Interviewer: An arginine in a target loop is held by backbone hydrogen bonds from a nanobody's CDR3. The protein it belongs to is a DUF6894 domain-containing protein from Bradyrhizobium.

The target sequence is: MRRYHFDLVDTNSVTDAGGALLADDDQARNVARDLAQEVRETRPQLVGRGYGISVRAANGAEVFRVEIDPKKENGR

The starting nanobody is: QVQLVESGGGLVQPGGSLRLSCAASGSSSSRYENGWYRQAPGKQRELVAHIYRSGSITYADSVKGRFTISRDNAKNTVYLQMNSLKPEDTAVYYCNEIPFVFDDDNDIGFSVYQSWGQGTQVTVSS

This is the structural model for those sequences.
Amino acid sequence: MRRYHFDLVDTNSVTDAGGALLADDDQARNVARDLAQEVRETRPQLVGRGYGISVRAANGAEVFRVEIDPKKENGR
Amino acid sequence: QVQLVESGGGLVQPGGSLRLSCAASGSSSSRYENGWYRQAPGKQRELVAHIYRSGSITYADSVKGRFTISRDNAKNTVYLQMNSLKPEDTAVYYCNEIPFVFDDDNDIGFSVYQSWGQGTQVTVSS
């Protein structure tokens, strides 16, 4: 089990004040996807502005990044 | 200040079944992330099952087809149905919850807060 932190980021970066002890990077990625969905539902004013969820390991390194904005398909 | 209480552990023969419950109390919480982990003597705590906010589920390979996680949001309770139990399943079982807490005064402020129960012992032995 490893400790992960979840930061809401854009070009101006912000930080998360907590974290979670998770089994592996795959679980951390899935938790970050759930967090991104929670942001879309509870903070819709942040959608469409280029925010993402940065998943950091305990050493401070970013392991994954999950986009909050829906992927654009067909350039729309 | 979510409090998690596991129950349903015990001694059972190989091939038997148990159903674990994890009841949440304290602050009302949304259904975010819930999971079951276990720790056998001399081993590190390992994931058993996790149910995501979406309803997607991950199982450890060692329990697939034998264990089922489920969640009753009306009762704030998460279950682990354990069938075809083996001696290798002997461990203390812990539930957890990971609520996402957003800052009222800061649009982009949030915290991930993880809560654990105290554990329930499962022993599979002849």

How do they meet?

Designer: Every structure and outcome here is a model's prediction, untested by experiment. Numbering runs sequentially along each chain, with no antibody scheme. That arginine is the target's R43. CDR3 also covers a hydrophobic patch around target F6, L8 and L35, while CDR1 and CDR2 face a helix carrying acidic D34 and E38. Each trial modifies the best design so far, the parent.

Interviewer: The first trial makes R53S, F102Y and V112I. Binder R53 forms salt bridges with target E38 and E41, F102 lies against target E38, V39 and R43, and V112 against target F6. Is this an improvement?

Designer: No, it's a predicted step backward. The variant has no reliable placement on the target. Losing the salt bridges may hurt, but no single replacement can be blamed.

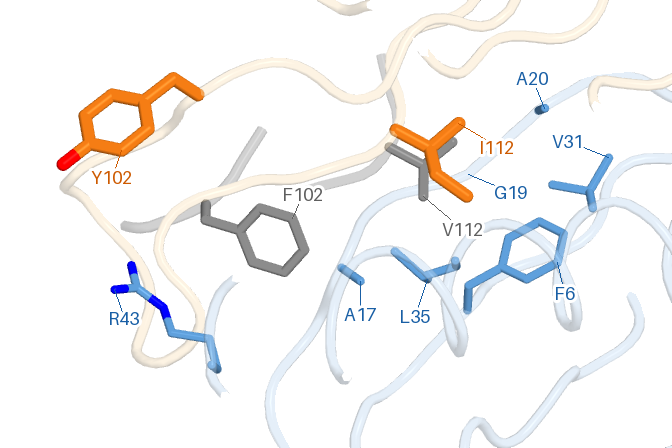
V112I and F102Y near target F6, L35 and R43, with old side chains gray, new ones orange and target residues blue. Only one of the repeated predictions is pictured each time, with dashes for its possible hydrogen bonds; the text goes by what most predictions agree on, which may be fewer bonds.

Interviewer: Binder F110 rests on target F6, L8 and L35. Would binding be better or worse after F110V?

Designer: Better, in the prediction, so V110 joins the parent. Valine keeps only the contact with target L8. Perhaps a smaller, beta-branched residue lets this stretch settle against the target's strand.

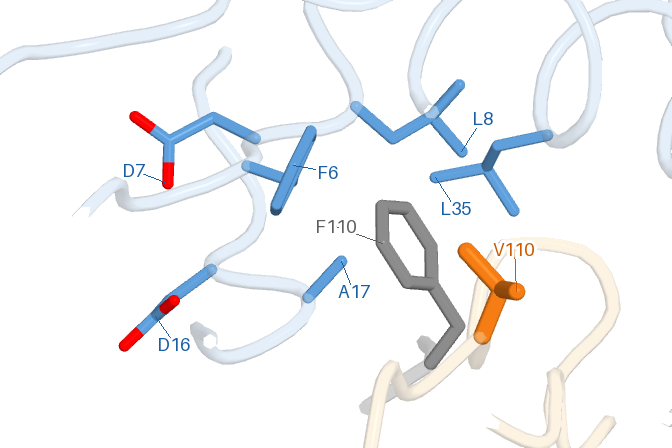
F110V with target F6, L8 and L35.

Interviewer: Binder V112 now touches target F6, A17 and L35, and pairs its backbone with A17. Is V112Q expected to increase affinity?

Designer: No, a large decrease is expected. The model cannot dock it with confidence. A polar amide is probably costly to bury among these hydrophobic side chains.

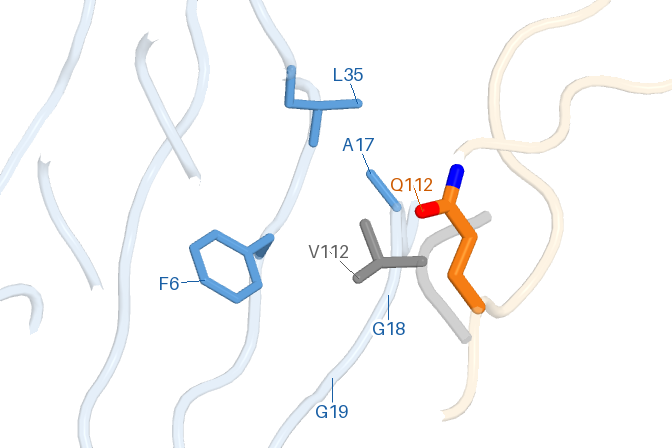
V112Q with target F6, A17 and L35.

Interviewer: Next come E33R, D107P and V112I. Binder E33 sits against the like-charged target D34, D107's backbone bonds to target R43, and V112 lies by target F6. How does binding shift, if at all?

Designer: It shifts sharply downward in the model. No dependable binding arrangement emerges, so there are no contacts to explain why.

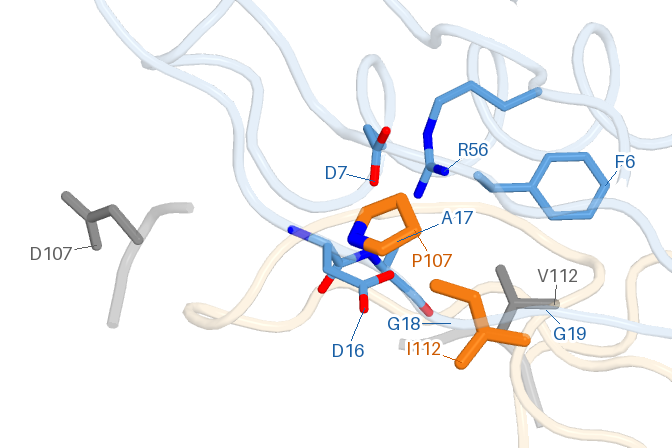
V112I and D107P, laid onto the parent's pose, with target F6, D16 and A17.

Interviewer: Consider F100K, D107Q and S111W. Binder F100 covers target V31, D34, L35 and E38, D107 holds target R43, and S111 grazes target A17. Do they improve on the parent?

Designer: No, they're predicted to be a long step backward, and the docking is uncertain. Putting a charge on the helix's hydrophobic face could be responsible, as could the bulky tryptophan.

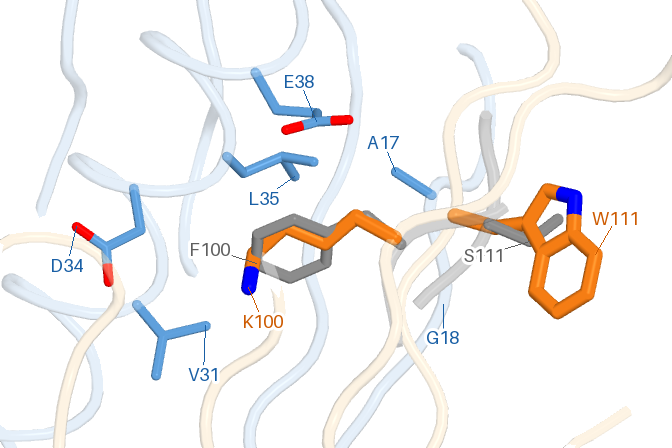
F100K and S111W with target A17, V31, L35 and E38.

Interviewer: Binder Y52 leans on target Q27 and N30. Better or worse after Y52R?

Designer: Worse, the model suggests. Arginine gains a hydrogen bond to target N30 and a salt bridge with target D34. But binder H50 loses its bond to target Q27, and R53 its backbone bond to D34. The new pairings may not repay the disturbance to their neighbours.

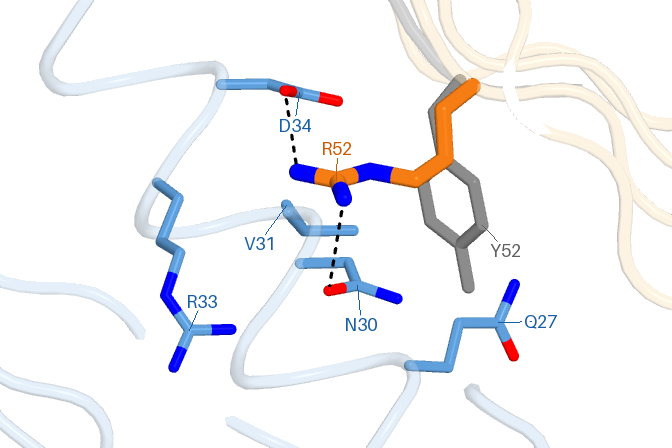
Y52R with target Q27, N30 and D34.

Interviewer: Binder P99 has no lasting target contact, and N106 only brushes target R43. Are P99R and N106D expected to raise affinity?

Designer: Yes, an increase is expected, and both are kept. The contacts hardly change and don't explain it. Aspartate near target R43 could help electrostatically, or replacing proline could relax the loop.

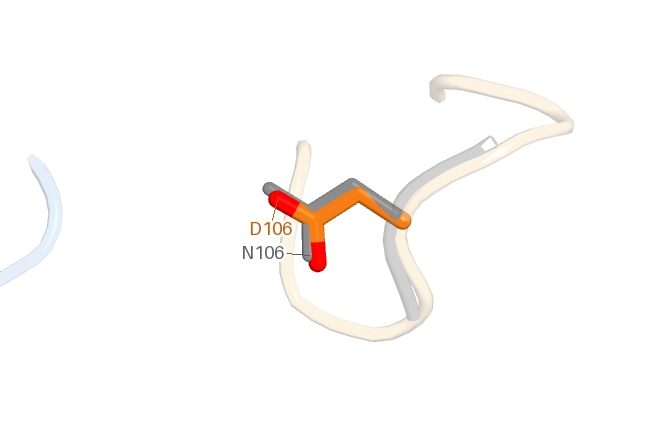
N106D, with no target residue close enough to be drawn.

Interviewer: What shift comes with F100L and I108F? Binder F100 spans the target helix from V31 to E38, and I108 nestles among target L8, L46 and Y51.

Designer: A steep downward one is predicted. L100 no longer reaches target V31 or D34, and binder V112 comes off target F6. F108 keeps the same partners. Thinner helix coverage or crowding at 108 might be the cause.

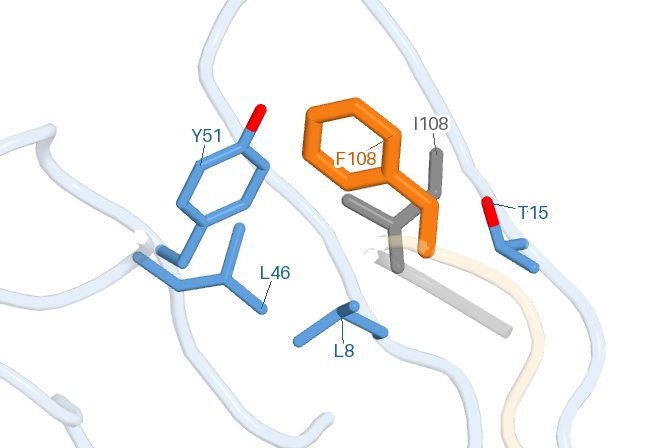
I108F with target L8, L46 and Y51.

Interviewer: Binder S28 makes no regular contact, and I108 occupies that same pocket. Is S28I with I108L an improvement?

Designer: Yes, a predicted improvement, and both carry forward. I28 stays off the target, while L108 retains target L8, L46 and Y51. Binder R31 gains a hydrogen bond to target T42, and Y52 packs against target Q27. Leucine may fit better, or I28 may reposition CDR1.

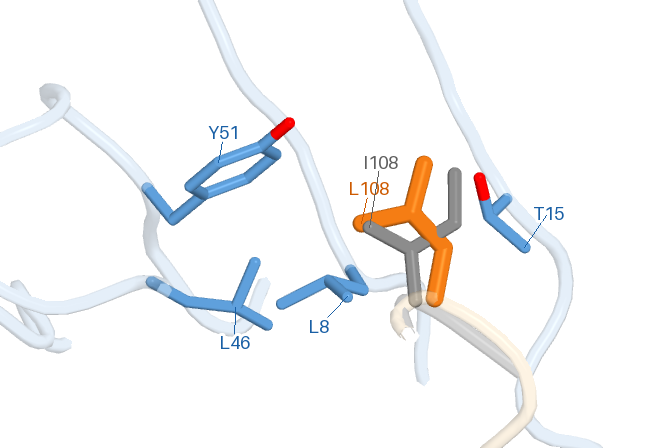
I108L with target L8, L46 and Y51.

Interviewer: E33R, D107P and V112I return on this parent. Binder E33 adjoins target D34, D107 bonds to target R43 and Q45, and V112 meets target F6 and A17. Better or worse?

Designer: Neither, predicted binding is similar. R33 bridges to target D34 and E38, P107 keeps only the R43 bond, and I112 touches F6 and A17. Meanwhile binder R31 loses target E38 and T42, so gains and losses may cancel. The same set fared far worse earlier, so its effect seems to depend on the parent.

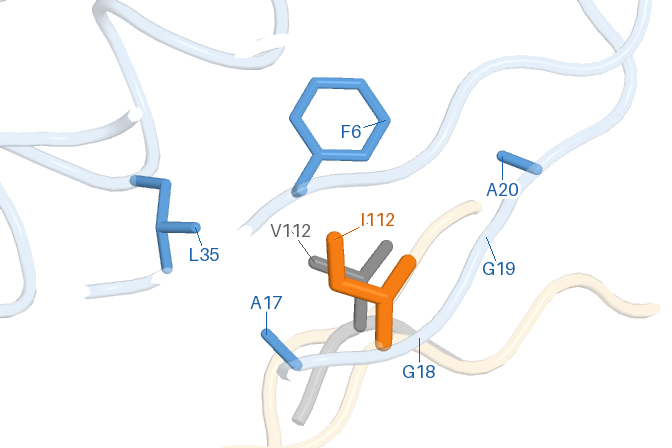
V112I with target F6, A17 and L35.

Interviewer: Are E33K and I98M expected to increase affinity? Binder E33 is still beside target D34, and I98 just skims target L22 and V31.

Designer: No, a large decrease is expected. K33 forms a salt bridge with target E38 and M98 presses on target V31, while binder R31 lets go of target T42. Since the variant with arginine at 33 held level, methionine is a suspect, but it isn't tested alone.

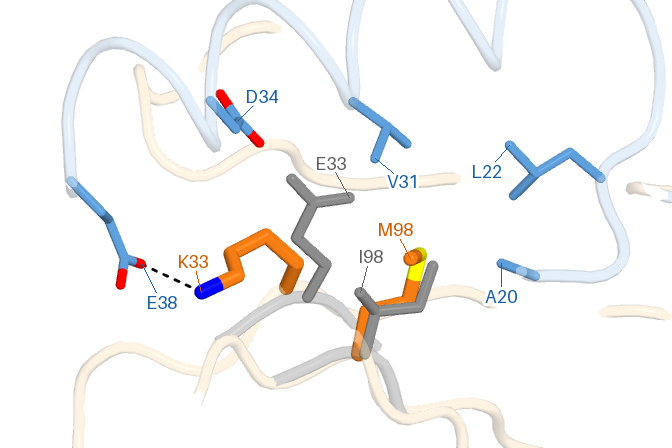
E33K and I98M with target L22, V31, D34 and E38.

Interviewer: Binder V112 sits on target F6, its backbone paired with target A17. Does binding shift with V112I alone?

Designer: It doesn't shift appreciably in the model, so valine stays. Isoleucine preserves both interactions and reaches target L35. There appears to be room for another methyl group, with little reward.

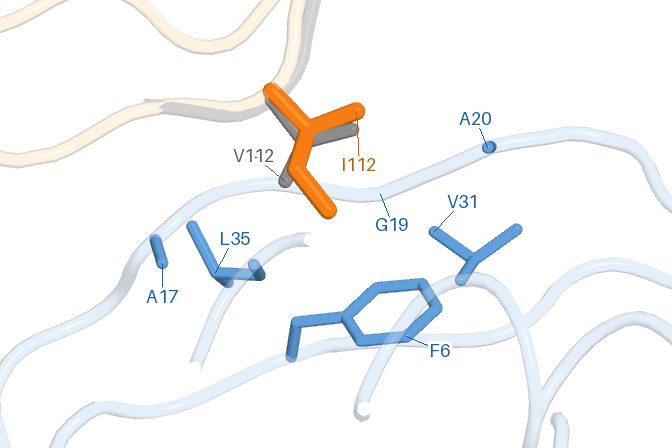
V112I with target F6, A17 and L35.

Interviewer: Is I98F an improvement, given that binder I98 has only slight contact with target L22 and V31?

Designer: No, it's a large predicted step backward. The ring lies on target A20 and L22, and binder R31 again loses target T42. Added bulk here may push the binder out of position, which would also fit the methionine result.

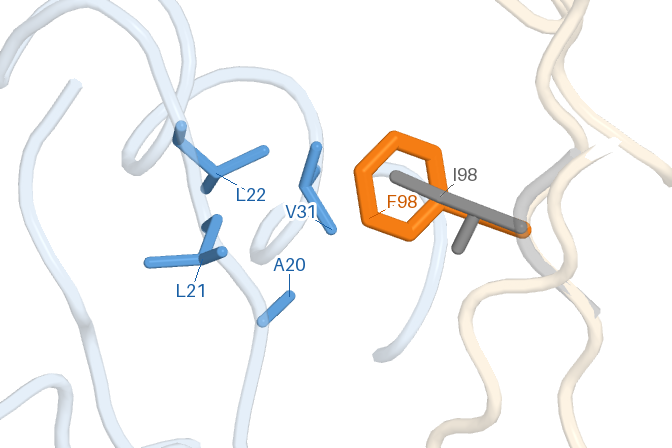
I98F with target A20, L22 and V31.

Interviewer: Take R31H, Y52D and Q114V. Binder R31 bonds to target E38, E41 and T42, Y52 rests on target Q27 and N30, and Q114 lies along target A20 and bonds to L21's backbone. Better or worse?

Designer: Neither, the prediction is about level, so the parent stands. H31 scarcely reaches target E38, D52 loses contact, and V114 meets target A20 and L22. Binder W116 takes over the bond to L21, and Y37 packs against target A23 and Q27. These framework contacts may compensate.

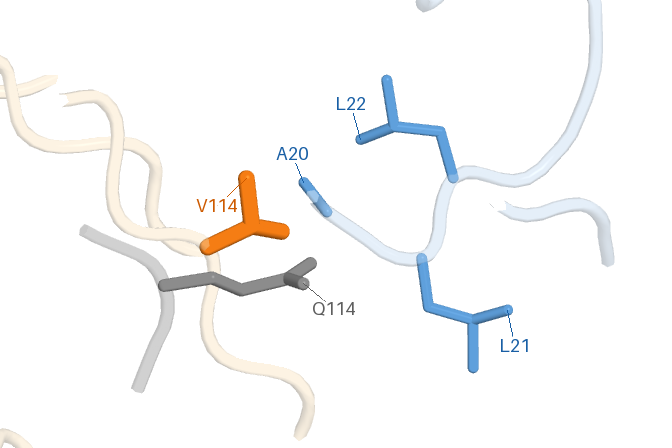
Q114V with target A20, L21 and L22.

Interviewer: Should Y52F, F100K and D107A raise affinity? Binder Y52 touches target Q27 and N30, F100 covers target V31 and L35, and D107 bonds to target R43 and Q45.

Designer: No, a large drop is expected. F52 moves toward target V31 and D34, and A107 keeps only R43. K100 bridges to target D34 and E38 but abandons V31, while binder R31 loses E38 and T42. Salt bridges probably cannot replace the ring's packing, though the replacements aren't separated.

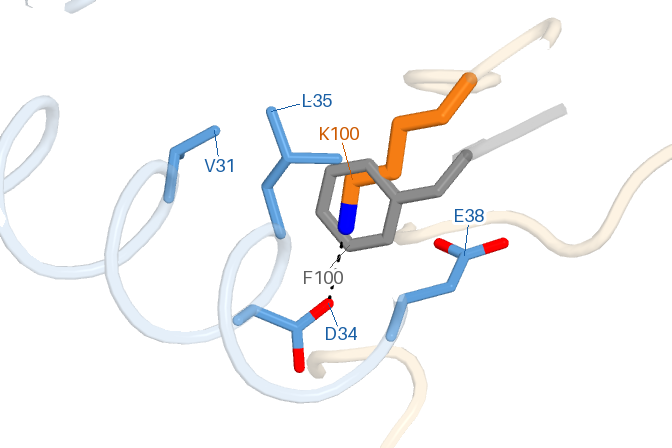
F100K with target V31, D34, L35 and E38.

Interviewer: How does binding shift with R53K, D104P and Y113E? Binder R53 contacts target D34 and Q37 and bridges to E38 and E41, D104 grazes target R43, and Y113 has no consistent partner.

Designer: It shifts upward in the prediction, and all are kept. K53 retains target D34 and E38 but gives up Q37 and E41. P104 still just brushes R43, and E113 stays clear. Binder R31 now packs against target E38, and S111 against target A17. Proline might stiffen the loop, but the credit can't be assigned.

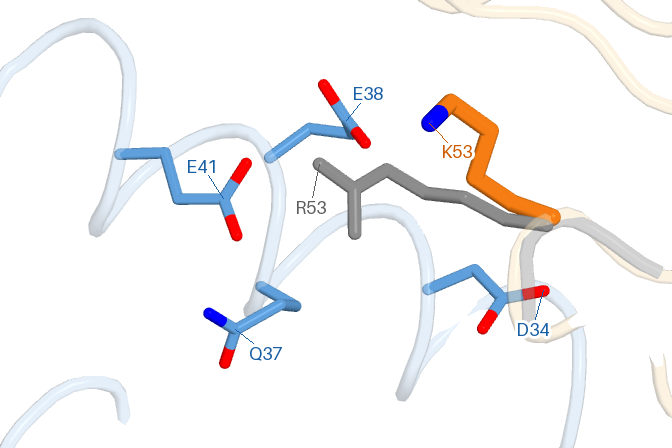
R53K with target D34, Q37, E38 and E41.

Interviewer: Which design is best overall?

Designer: That one, carrying S28I, R53K, P99R, D104P, N106D, I108L, F110V and Y113E. It is predicted to bind far better than the start, with a confidently modelled interface.

Its sequence is: QVQLVESGGGLVQPGGSLRLSCAASGSISSRYENGWYRQAPGKQRELVAHIYKSGSITYADSVKGRFTISRDNAKNTVYLQMNSLKPEDTAVYYCNEIRFVFDPDDDLGVSVEQSWGQGTQVTVSS

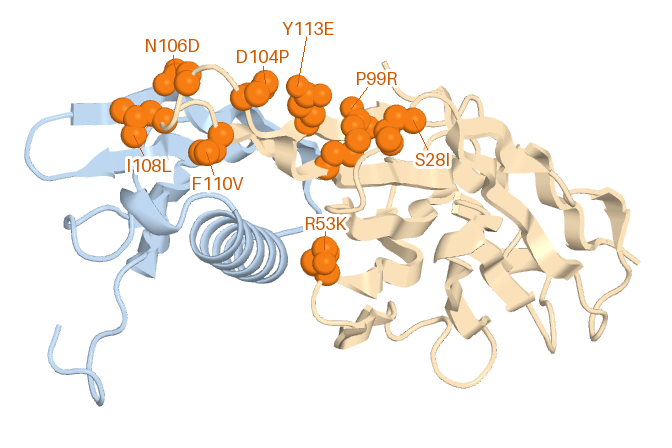
The final complex, with the target pale blue, the binder pale orange and side chains that differ from the start as orange spheres.

Interviewer: What does this target want from a binder?

Designer: The predictions favor compact hydrophobic residues along CDR3: leucine at 108 against target L8, L46 and Y51, valine at 110 against L8, and valine or isoleucine at 112 against F6, its backbone paired with A17. Binder F100 and F102 cover the target helix, and every variant replacing F100 fares far worse, though always with other changes. The backbone from binder 103 to 107 holds target R43, while binder R31 and K53 offer positive charge to target E38.

They disfavor glutamine at binder 112, extra bulk at 98 and arginine at 52. They also give no reason to chase the target's acidic residues with more positive charge, since new salt bridges from binder 33, 52 or 100 never accompany a predicted gain.